# Substitutions in an antibody Fv facing an ATPase

The starting design is an antibody Fv modelled against an ATPase from Actinomycetes, where it rests on a helix and neighbouring loops and strands.

Target, possibly one domain of the protein: MTGYTVVRDYPYPIDEVWAVLTEPEQVARWTTTGRGGRPEGFAAVPGTRFRFVGKPTMGWAGVVYCEVLAVDAPRSLRYTWRGDEETDDVTEVTYLLESTLTGTRFTWSHAGFRGLGGFAMSRLLGGVRRRMLTEGVPPVLEDYHRARTSRS

Starting design: VH: QVQLVQSGAEVKKPGASVKVSCKASGYTFTRYSIHWVRQAPGQGLEWMGYIHRKNGNTKYAQNFQDRVTMTRDTSISTAYMELSRLRSDDTAVYYCARNIHAFFVQLSFDYWGQGTTVTVSS VL: DIVMSQSPSSLSASVGDRVTITCKSSQSLKVFLDIGSLLAWYQQKPGKSPKLLIYWAIFRASGVPDRFSGSGSGTDFTLTISSLQPEDFATYYCQQSASPSTFGQGTKLEIK

Modelled complex:
């Protein structure tokens, strides 16, 4: 199965990284970086059906359909990812978080791409996701951390 | 191994109809749309239309809209193209081709049938 | 309909040459996240079916030699053959893959 993986080390505790990656208002801030879609109906609860809504393009309405399969907070999340309601084109996204001495290691894995179209999609999405996790997530983590410490 | 095998050459008179078959093997037939493309002698490629992988809906190029019918039989993994009211300028090689899908976006044709020569002459 | 214009219509070259064929669309072919374009390149030899070379403007299809490459985005696209081989003399077509799909008029590549 074709796919891609992005690994990032964030200098924040695992509970803060988990919150930014799974709270709807936080998720919306980083998924729109790099032209990704806005989450609608997301919750880190098994069985939740949600979607990412972006700009339509030629031949596509701009909607990604998802369903949460498993959650083990604050360590992992797994959900399906499909570009339409066609069951044959279902892929899976997995979050894995591990505490480190200096923060949290986050692994994004996205697999299940098939054929030439799936290969091309995985390569293009890998670039988009790397940018999103490198450039989009850190400012959200910083704001989250600051807000948390200012409320004490 | 993906294959698209088309029916044999046809000789027709003007005003007749032709029905070309395209039998697919080596993949799940309903995962890919089938397109039809023709090539007149010494000419380039001309898209005729397609039949959608999921629902069997069709779309035809404007200049074939009133003369072409594309169908399929999913039980035998076969697509069909029928062209009616044939004219001498319908003489061409007719190809079926499988369309790559990446979820939502129609892509290129990764596998083609061997072609079916249709000759229309009086 | 989206019009595809190829240049040149024909080209003579020798084995070992670098060859560039261009294709221009009447509308932008950018799709999904603006990172891909709905443009393909095909090779066709006399009496044979077309063979997919490049899809989404830049990806080589399975089994296509590394000497073939695609580039460009939006409306301007290029197929490059870095070192011609004897088997590369053929007609080349670009194609936009939206509905209705349209092809360029072709570029015949001949031995010099």
């Amino acid at each position: 199965m074709t796919g891609y993986t992005v690994v990032r080390d964030y200098p924040y505790p695992i509970d803060e990284v988990w919150a930014v990656l799974t709270e709807p208002e936080q998720v919306a801030r980083w998924t729109t970086t790099g032209r990704g879609g806005r989450p609608e109906g997301f919750a880190a609860v098994p069985g939740t059906r949600f979607r990412f809504v972006g700009k339509p393009t030629m031949g596509w309405a701009g909607v990604v359909y998802c369903e949460v399969l498993a959650v083990d907070a604050p360590r992992s999340l797994r959900y399906t990812w499909r570009g339409d309601e066609e069951t044959d084109d279902v892929t899976e996204v997995t979050y894995l978080l591990e505490s480190t001495l200096t923060g949290t290691r986050f692994t994004w894995s996205h697999a299940g791409f098939r054929g030439l179209g799936g290969f091309a999609m995985s390569r293009l999405l890998g670039g988009v996701r790397r940018r999103m996790l490198t450039e989009g997530v850190p400012p959200v983590l910083e704001d989250y951390h600051r807000a948390r410490t200012s409320r004490s | 191994q993906v294959q698209l095998v088309q029916s044999g050459a046809e000789v027709k008179k003007p005003g007749a109809s032709v029905k070309v078959s395209c039998k697919a093997s080596g993949y799940t037939f309903t995962r890919y749309s089938i397109h039809w493309v023709r090539q007149a002698p010494g000419q380039g490629l001309e898209w005729m239309g397609y039949i959608h992988r999921k629902n069997g809906n069709t779309k035809y190029a404007q200049n074939f809209q009133d003369r072409v019918t594309m169908t399929r039989d999913t039980s035998i993994s076969t697509a069909y193209m029928e062209l009616s009211r044939l004219r001498s300028d319908d003489t061409a090689v007719y190809y079926c081709a499988r369309n790559i899908h990446a979820f939502f976006v129609q892509l290129s044709f990764d596998y083609w049938g061997q072609g079916t020569t249709v000759t229309v002459s009086s | 309909d989206i019009v595809m214009s190829q240049s040149p219509s024909s080209l003579s070259a020798s084995v070992g040459d670098r060859v560039t064929i261009t294709c221009k669309s009447s509308q932008s072919l950018k799709v999904f996240l603006d990172i891909g374009s709905l443009l393909a390149w095909y090779q066709q030899k006399p009496g044979k079916s077309p063979k997919l070379l490049i899809y989404w403007a830049i990806f080589r299809a399975s089994g296509v030699p590394d000497r073939f490459s695609g580039s460009g985005s939006g409306t301007d696209f290029t197929l490059t053959i870095s070192s011609l081989q004897p088997e590369d003399f053929a007609t080349y077509y670009c194609q936009q893959s939206a509905s209705p799909s349209t092809f360029g008029q072709g570029t015949k590549l001949e031995i010099k």

Numbering is sequential along each chain. Binder residues carry VH or VL, and unprefixed residues belong to the target. CDR-H3 and CDR-L1 bring phenylalanines against W60, W81 and M121, while CDR-L2 lies along the helix around A120 and L124. Basic VH residues face the acidic loop from D84 to D89.

All structures and binding outcomes here are computed, and none was measured. Each trial alters the parent, the best design so far.

## Trial 1

What do VH L107F and VH D110S do, where the leucine grazes G117 and the aspartate grazes L116?

They are predicted to diminish binding, so the parent stays. The phenylalanine reaches M58 and G59, but the serine makes no lasting contact and VH R31 loses its salt bridge to D88. The added packing apparently cannot offset the other changes.

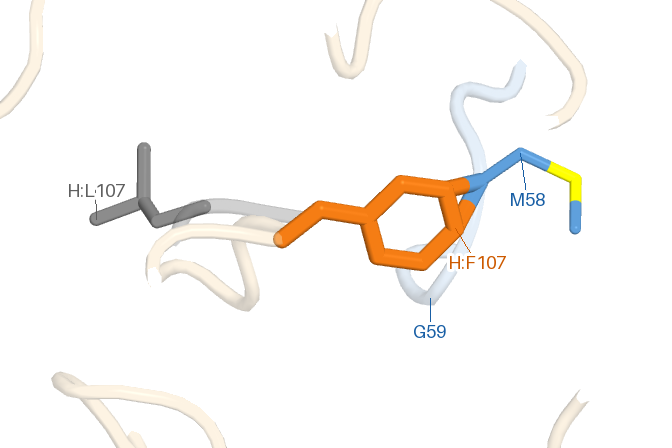
VH L107F beside M58 and G59, with the old side chain gray, the new one orange and target residues blue. Dashes in these pictures mark polar contacts in a single prediction; the text follows the consensus of the predictions, so the two can differ.

## Trial 2

VH R31 forms salt bridges with D88 and D89 near the like-charged R114, and VH K54 rests on E86. What follows from VH R31D and VH K54G?

Predicted binding is about unchanged, and the parent is kept. Both positions largely disengage, while VH N55 hydrogen-bonds to E86 and VL F32 reaches G37 and F52, perhaps compensating.

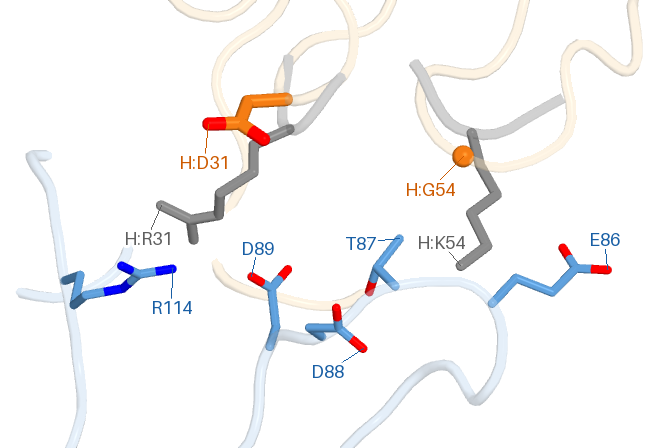
VH R31D and VH K54G near E86, D88, D89 and R114.

## Trial 3

VH F103 sits among W81, G83, D89, F113 and M121, while VL S37 has no stable contact. How do VH F103D and VL S37P fare?

This variant is expected to be a weaker binder and is dropped. The aspartate only skims the site, the proline adds no contact, and VL Y55 loses its hydrogen bond to the L116 backbone. A carboxylate probably suits neither the hydrophobic neighbours nor D89.

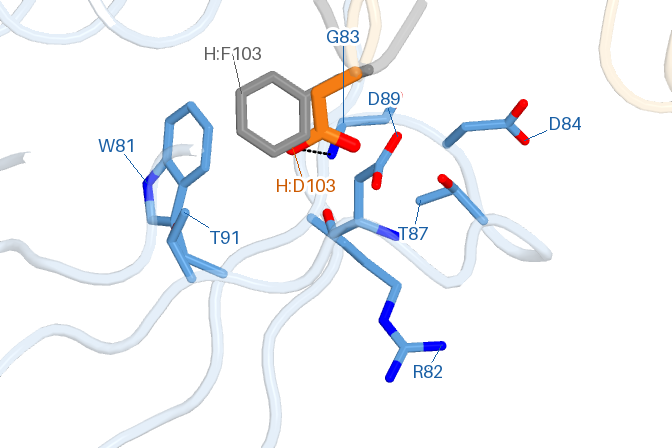
VH F103D near W81, G83, T87 and D89.

## Trial 4

What about VH Q106K and VL D34E, where the glutamine has no steady partner and the aspartate lies against R35 in a salt bridge?

The pair is predicted to boost binding and is carried forward. The glutamate keeps the salt bridge, and the lysine finds no lasting contact. A longer acid may meet R35 more comfortably, but the contacts show no clear cause.

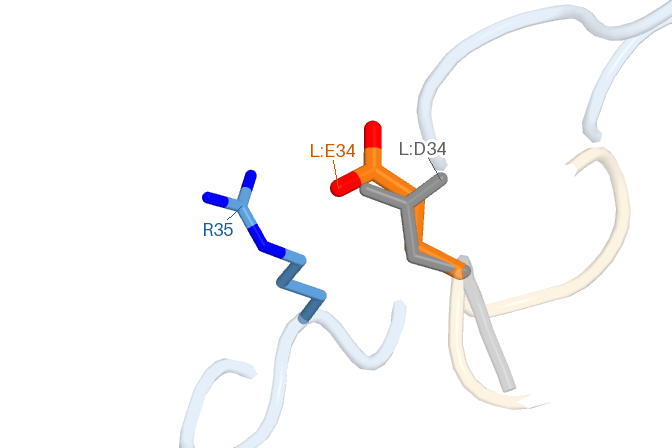
VL D34E beside R35.

## Trial 5

VH F103 touches W81, G83, D89, T91, F113 and M121, and VL L33 touches V128. What comes of VH F103M with VL L33F?

The result is a predicted gain, and this becomes the parent. The methionine settles on W81, V90 and T91, while the new ring covers G36, G37, G54, W60 and V64. VH F104 adds V64 and R82. Glycines leave backbone exposed, which plausibly suits a flat ring, though either substitution could be responsible.

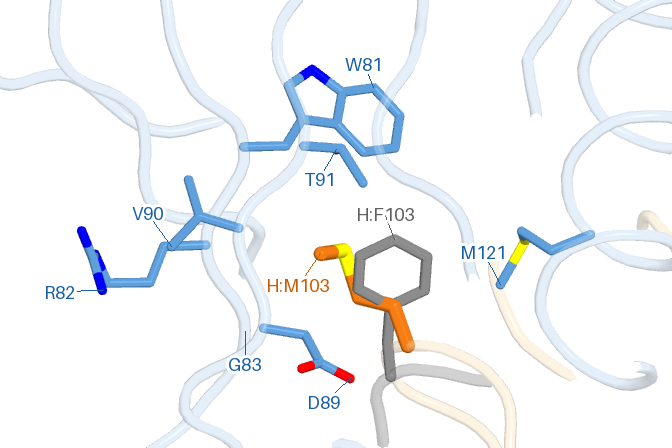
VH F103M among W81, V90 and T91.

## Trial 6

VH H101 brushes D89, G117 and G118, and VL V31 rests on T57. How does binding respond to VH H101E and VL V31F?

A loss is predicted, and the parent stands. Both new side chains make only glancing contacts, and VH F104 leaves V64 and R82. The glutamate may be repelled by D89, and the ring may be too bulky beside T57.

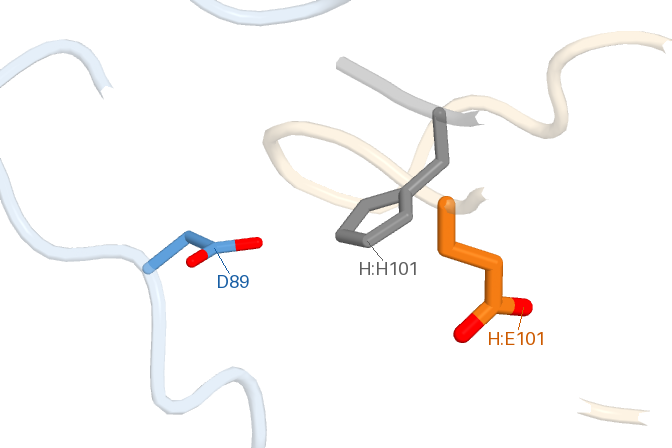
VH H101E beside D89.

## Trial 7

What if VL V31F, at the T57 contact, comes with VL E34G, at the R35 salt bridge?

The design is expected to be a much weaker binder and is set aside. The ring only brushes T57 and M121, and glycine cannot pair with R35. Since trial 6 shares the ring, the steeper fall suggests that the glutamate matters.

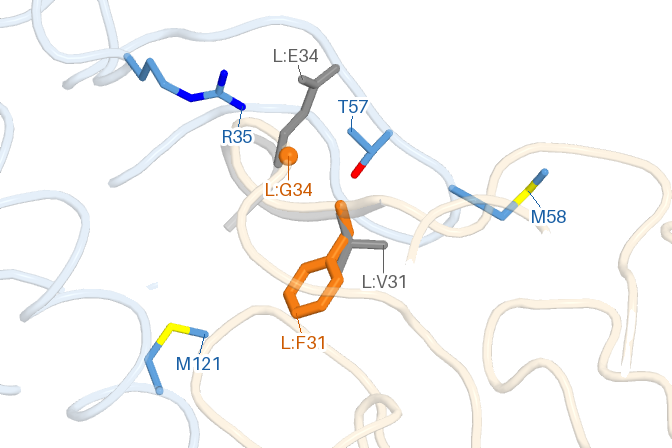
VL V31F and VL E34G with R35, T57, M58 and M121.

## Trial 8

VH H101 lightly touches D89, G117 and G118, and VL A98 meets M58. What do VH H101E and VL A98L bring?

They bring a predicted loss, and neither is kept. The leucine still meets M58 and the glutamate grazes D89, but VL F32 loses its backbone hydrogen bond to T57. As in trial 6, VH A102 leaves M121, so the acid may unsettle CDR-H3.

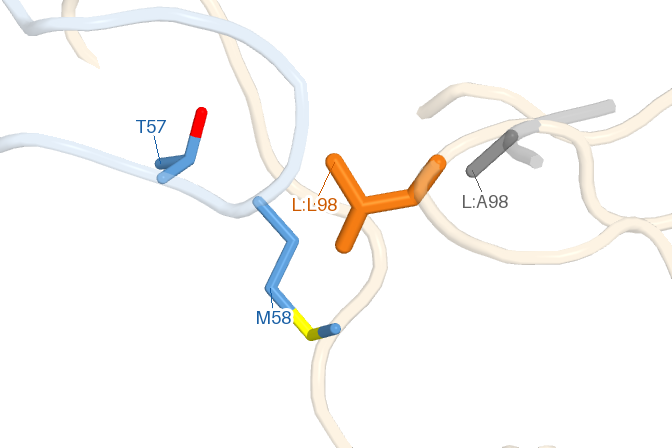
VL A98L beside T57 and M58.

## Trial 9

VH A102 lies against G117 and M121, while VL G36 skims L124. What is the effect of VH A102G with VL G36I?

Binding is predicted to stay about level, so the parent remains. The new glycine gives up M121, which the isoleucine picks up along with L124. Packing gained in one loop may balance packing lost in the other.

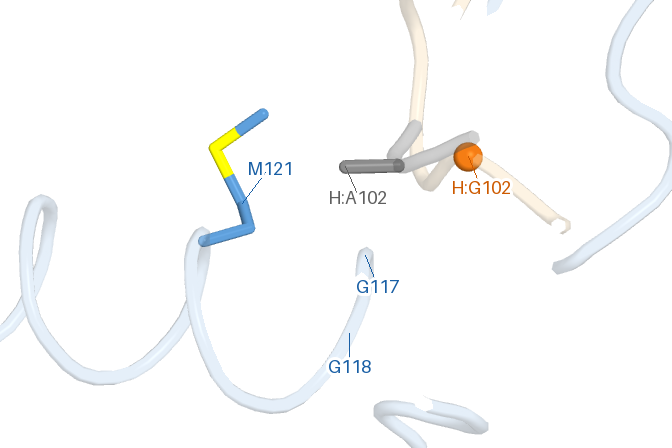
VH A102G near G117, G118 and M121.

## Trial 10

VL L29 grazes M58, and VL F32 contacts W60, V64, W81 and M121, with a backbone hydrogen bond to T57. How do VL L29V and VL F32I compare?

They are predicted to diminish binding sharply and are discarded. The valine still grazes M58, but the isoleucine retains only M121. A smaller, branched side chain probably cannot span both tryptophans as the ring does.

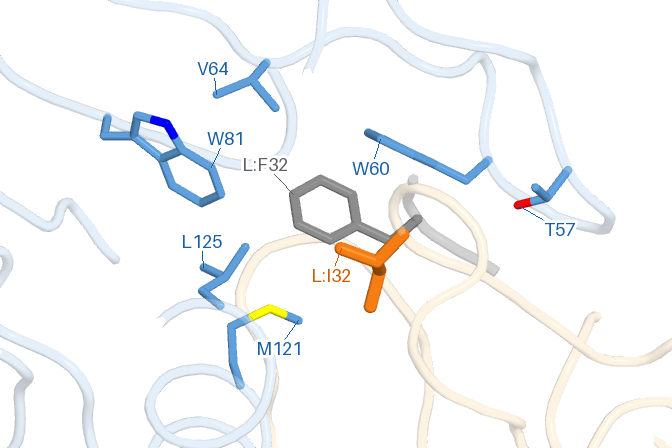
VL F32I with T57, W60, V64, W81 and M121.

## Trial 11

What happens with VL K30G and VL F33L, where the lysine brushes T57 and the ring covers G36, G37, G54, W60 and V64?

A large predicted loss leaves the parent in place. The leucine reaches only G36 and V128, and the glycine skims T57 and M58. This supports a role for the ring in trial 5, although glycine may also loosen the loop.

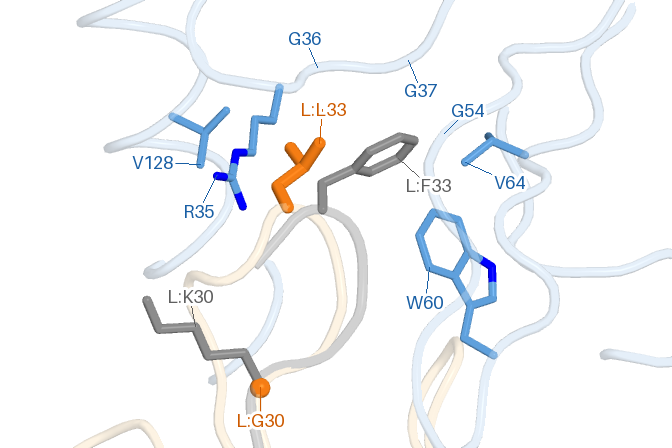
VL F33L and VL K30G with G36, G37, G54, W60, V64 and V128.

## Trial 12

VL F33M replaces that same ring on the glycine-rich patch, and VL L29Y replaces a leucine grazing M58. What results?

A much weaker binder is expected, and the parent is retained. The methionine holds only W60, and the tyrosine has no steady partner. Hydrophobicity alone seems insufficient here, since neither leucine nor methionine matches the ring's coverage.

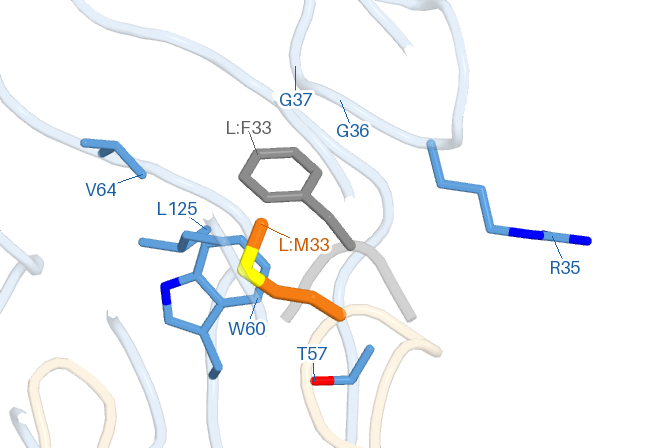
VL F33M near G36, G37, W60 and V64.

## Trial 13

VL V31 meets T57, and VL I35 nestles against L124, L125 and V128. Where do VL V31A and VL I35F lead?

They lead to a large predicted loss and are dropped. The alanine scarcely reaches T57, the new phenylalanine keeps only V128, and VL F33 leaves G37 and G54. Resizing these two side chains may displace the loop between them.

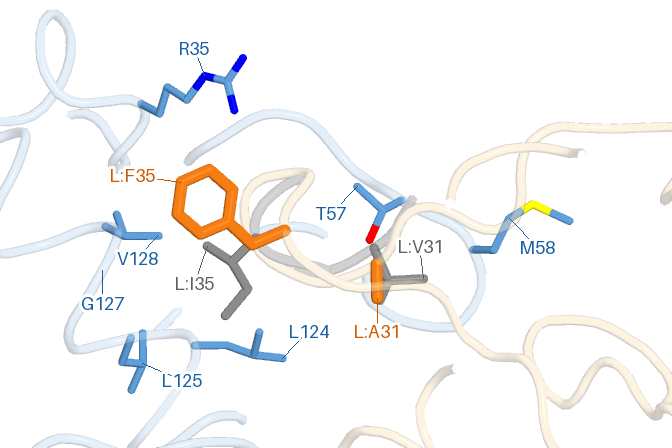
VL I35F and VL V31A with T57, L124, L125 and V128.

## Trial 14

VH M103 rests on W81, V90 and T91, and VL K30 brushes T57. What do VH M103I and VL K30H change?

Predicted binding falls steeply, so the parent stays. The isoleucine touches D89 and T91 but misses W81. The histidine makes no stable contact, and VL V31 and VL F32 lose their holds on T57. Branching near the backbone may fit worse than flexible methionine, but both loops are disturbed.

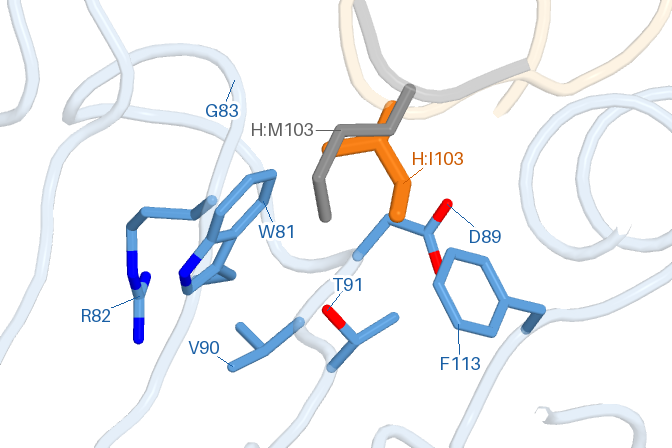
VH M103I among W81, D89, V90 and T91.

## Trial 15

What if VH M103F restores the original ring where methionine meets W81, V90 and T91, while VL V31F replaces the valine on T57?

The pair is predicted to diminish binding greatly and is not kept. VH F103 contacts D89, T91, F113 and M121 and makes a backbone hydrogen bond to D89, yet misses W81. VL F31 again touches only lightly. Poor fit at either position could contribute.

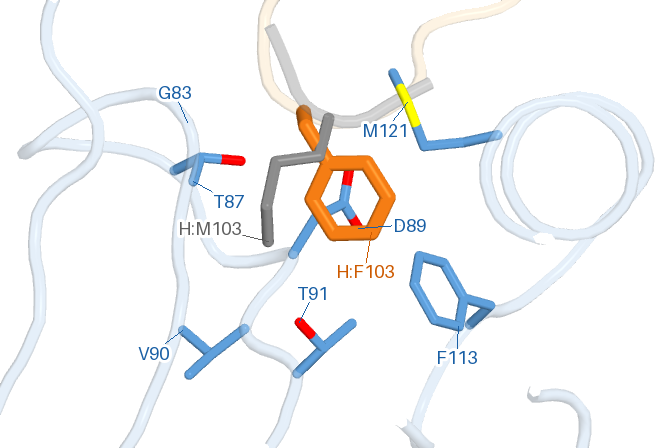
VH M103F near D89, T91, F113 and M121.

## Trial 16

VL I35 lies on L124, L125 and V128, and VL A98 on M58. How do VL I35L and VL A98Y perform?

The variant is expected to be a weaker binder, and the parent holds. The leucine trades L125 for R35, while the tyrosine stays on M58. VL F32 loses V64, W81 and its hydrogen bond to T57, suggesting a shift in CDR-L1.

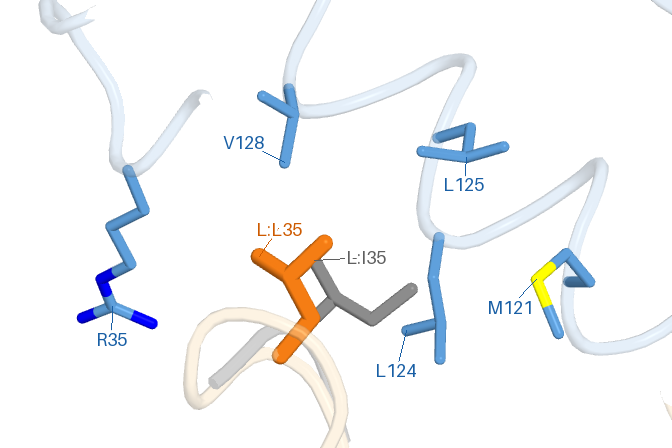
VL I35L with R35, L124, L125 and V128.

## Trial 17

VL V31 touches T57, and the framework residue VL Y55 rests on L116 and A120, hydrogen-bonding to the L116 backbone. What follows from VL V31K and VL Y55W?

The predicted loss is large, and neither is adopted. The binder cannot be placed reliably on the target, so contacts offer no explanation.

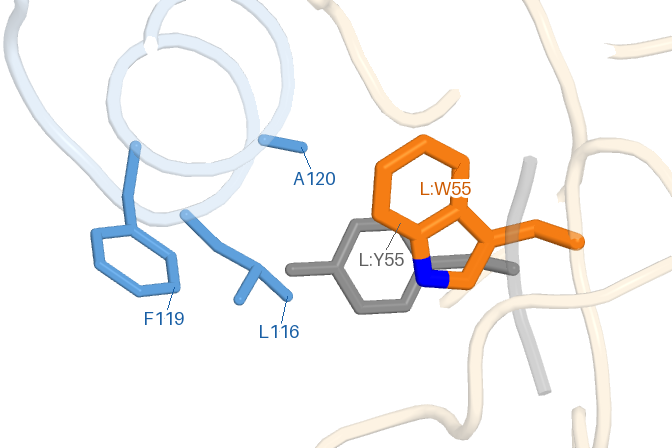
VL Y55W with L116, F119 and A120.

## What the target favors

The best design comes from trial 5 and carries VH F103M, VH Q106K, VL L33F and VL D34E. It is expected to be a much stronger binder than the start, and its interface is modelled with confidence.

Final design: VH: QVQLVQSGAEVKKPGASVKVSCKASGYTFTRYSIHWVRQAPGQGLEWMGYIHRKNGNTKYAQNFQDRVTMTRDTSISTAYMELSRLRSDDTAVYYCARNIHAMFVKLSFDYWGQGTTVTVSS VL: DIVMSQSPSSLSASVGDRVTITCKSSQSLKVFFEIGSLLAWYQQKPGKSPKLLIYWAIFRASGVPDRFSGSGSGTDFTLTISSLQPEDFATYYCQQSASPSTFGQGTKLEIK

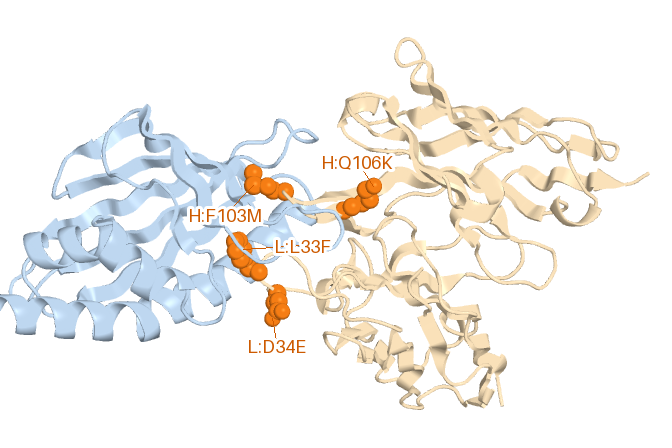
The final complex, with the target pale blue, the binder pale orange and side chains that differ from the start as orange spheres.

Substitutions always come in pairs here, so preferences at single positions are inferences. The predictions favor a closely fitted CDR-L1: aromatic rings at VL 32 against W60 and W81 and at VL 33 over the glycine-rich patch, glutamate at VL 34 for R35, valine at VL 31 beside T57, and isoleucine at VL 35 on the helix. In CDR-H3 they favor flexible, hydrophobic methionine at VH 103. VH F104, VL W56 and VL F59 supply further aromatic packing but are never varied, and VL Y55 adds a hydrogen bond to the helix.

The predictions argue against acids at VH 101 or VH 103 near D89, against non-aromatic replacements for the CDR-L1 rings, and against reshaping their branched neighbours. Extra bulk toward M58 brings no predicted gain in the pairs tried, and the positive charges at VH 31 and VH 54 appear dispensable.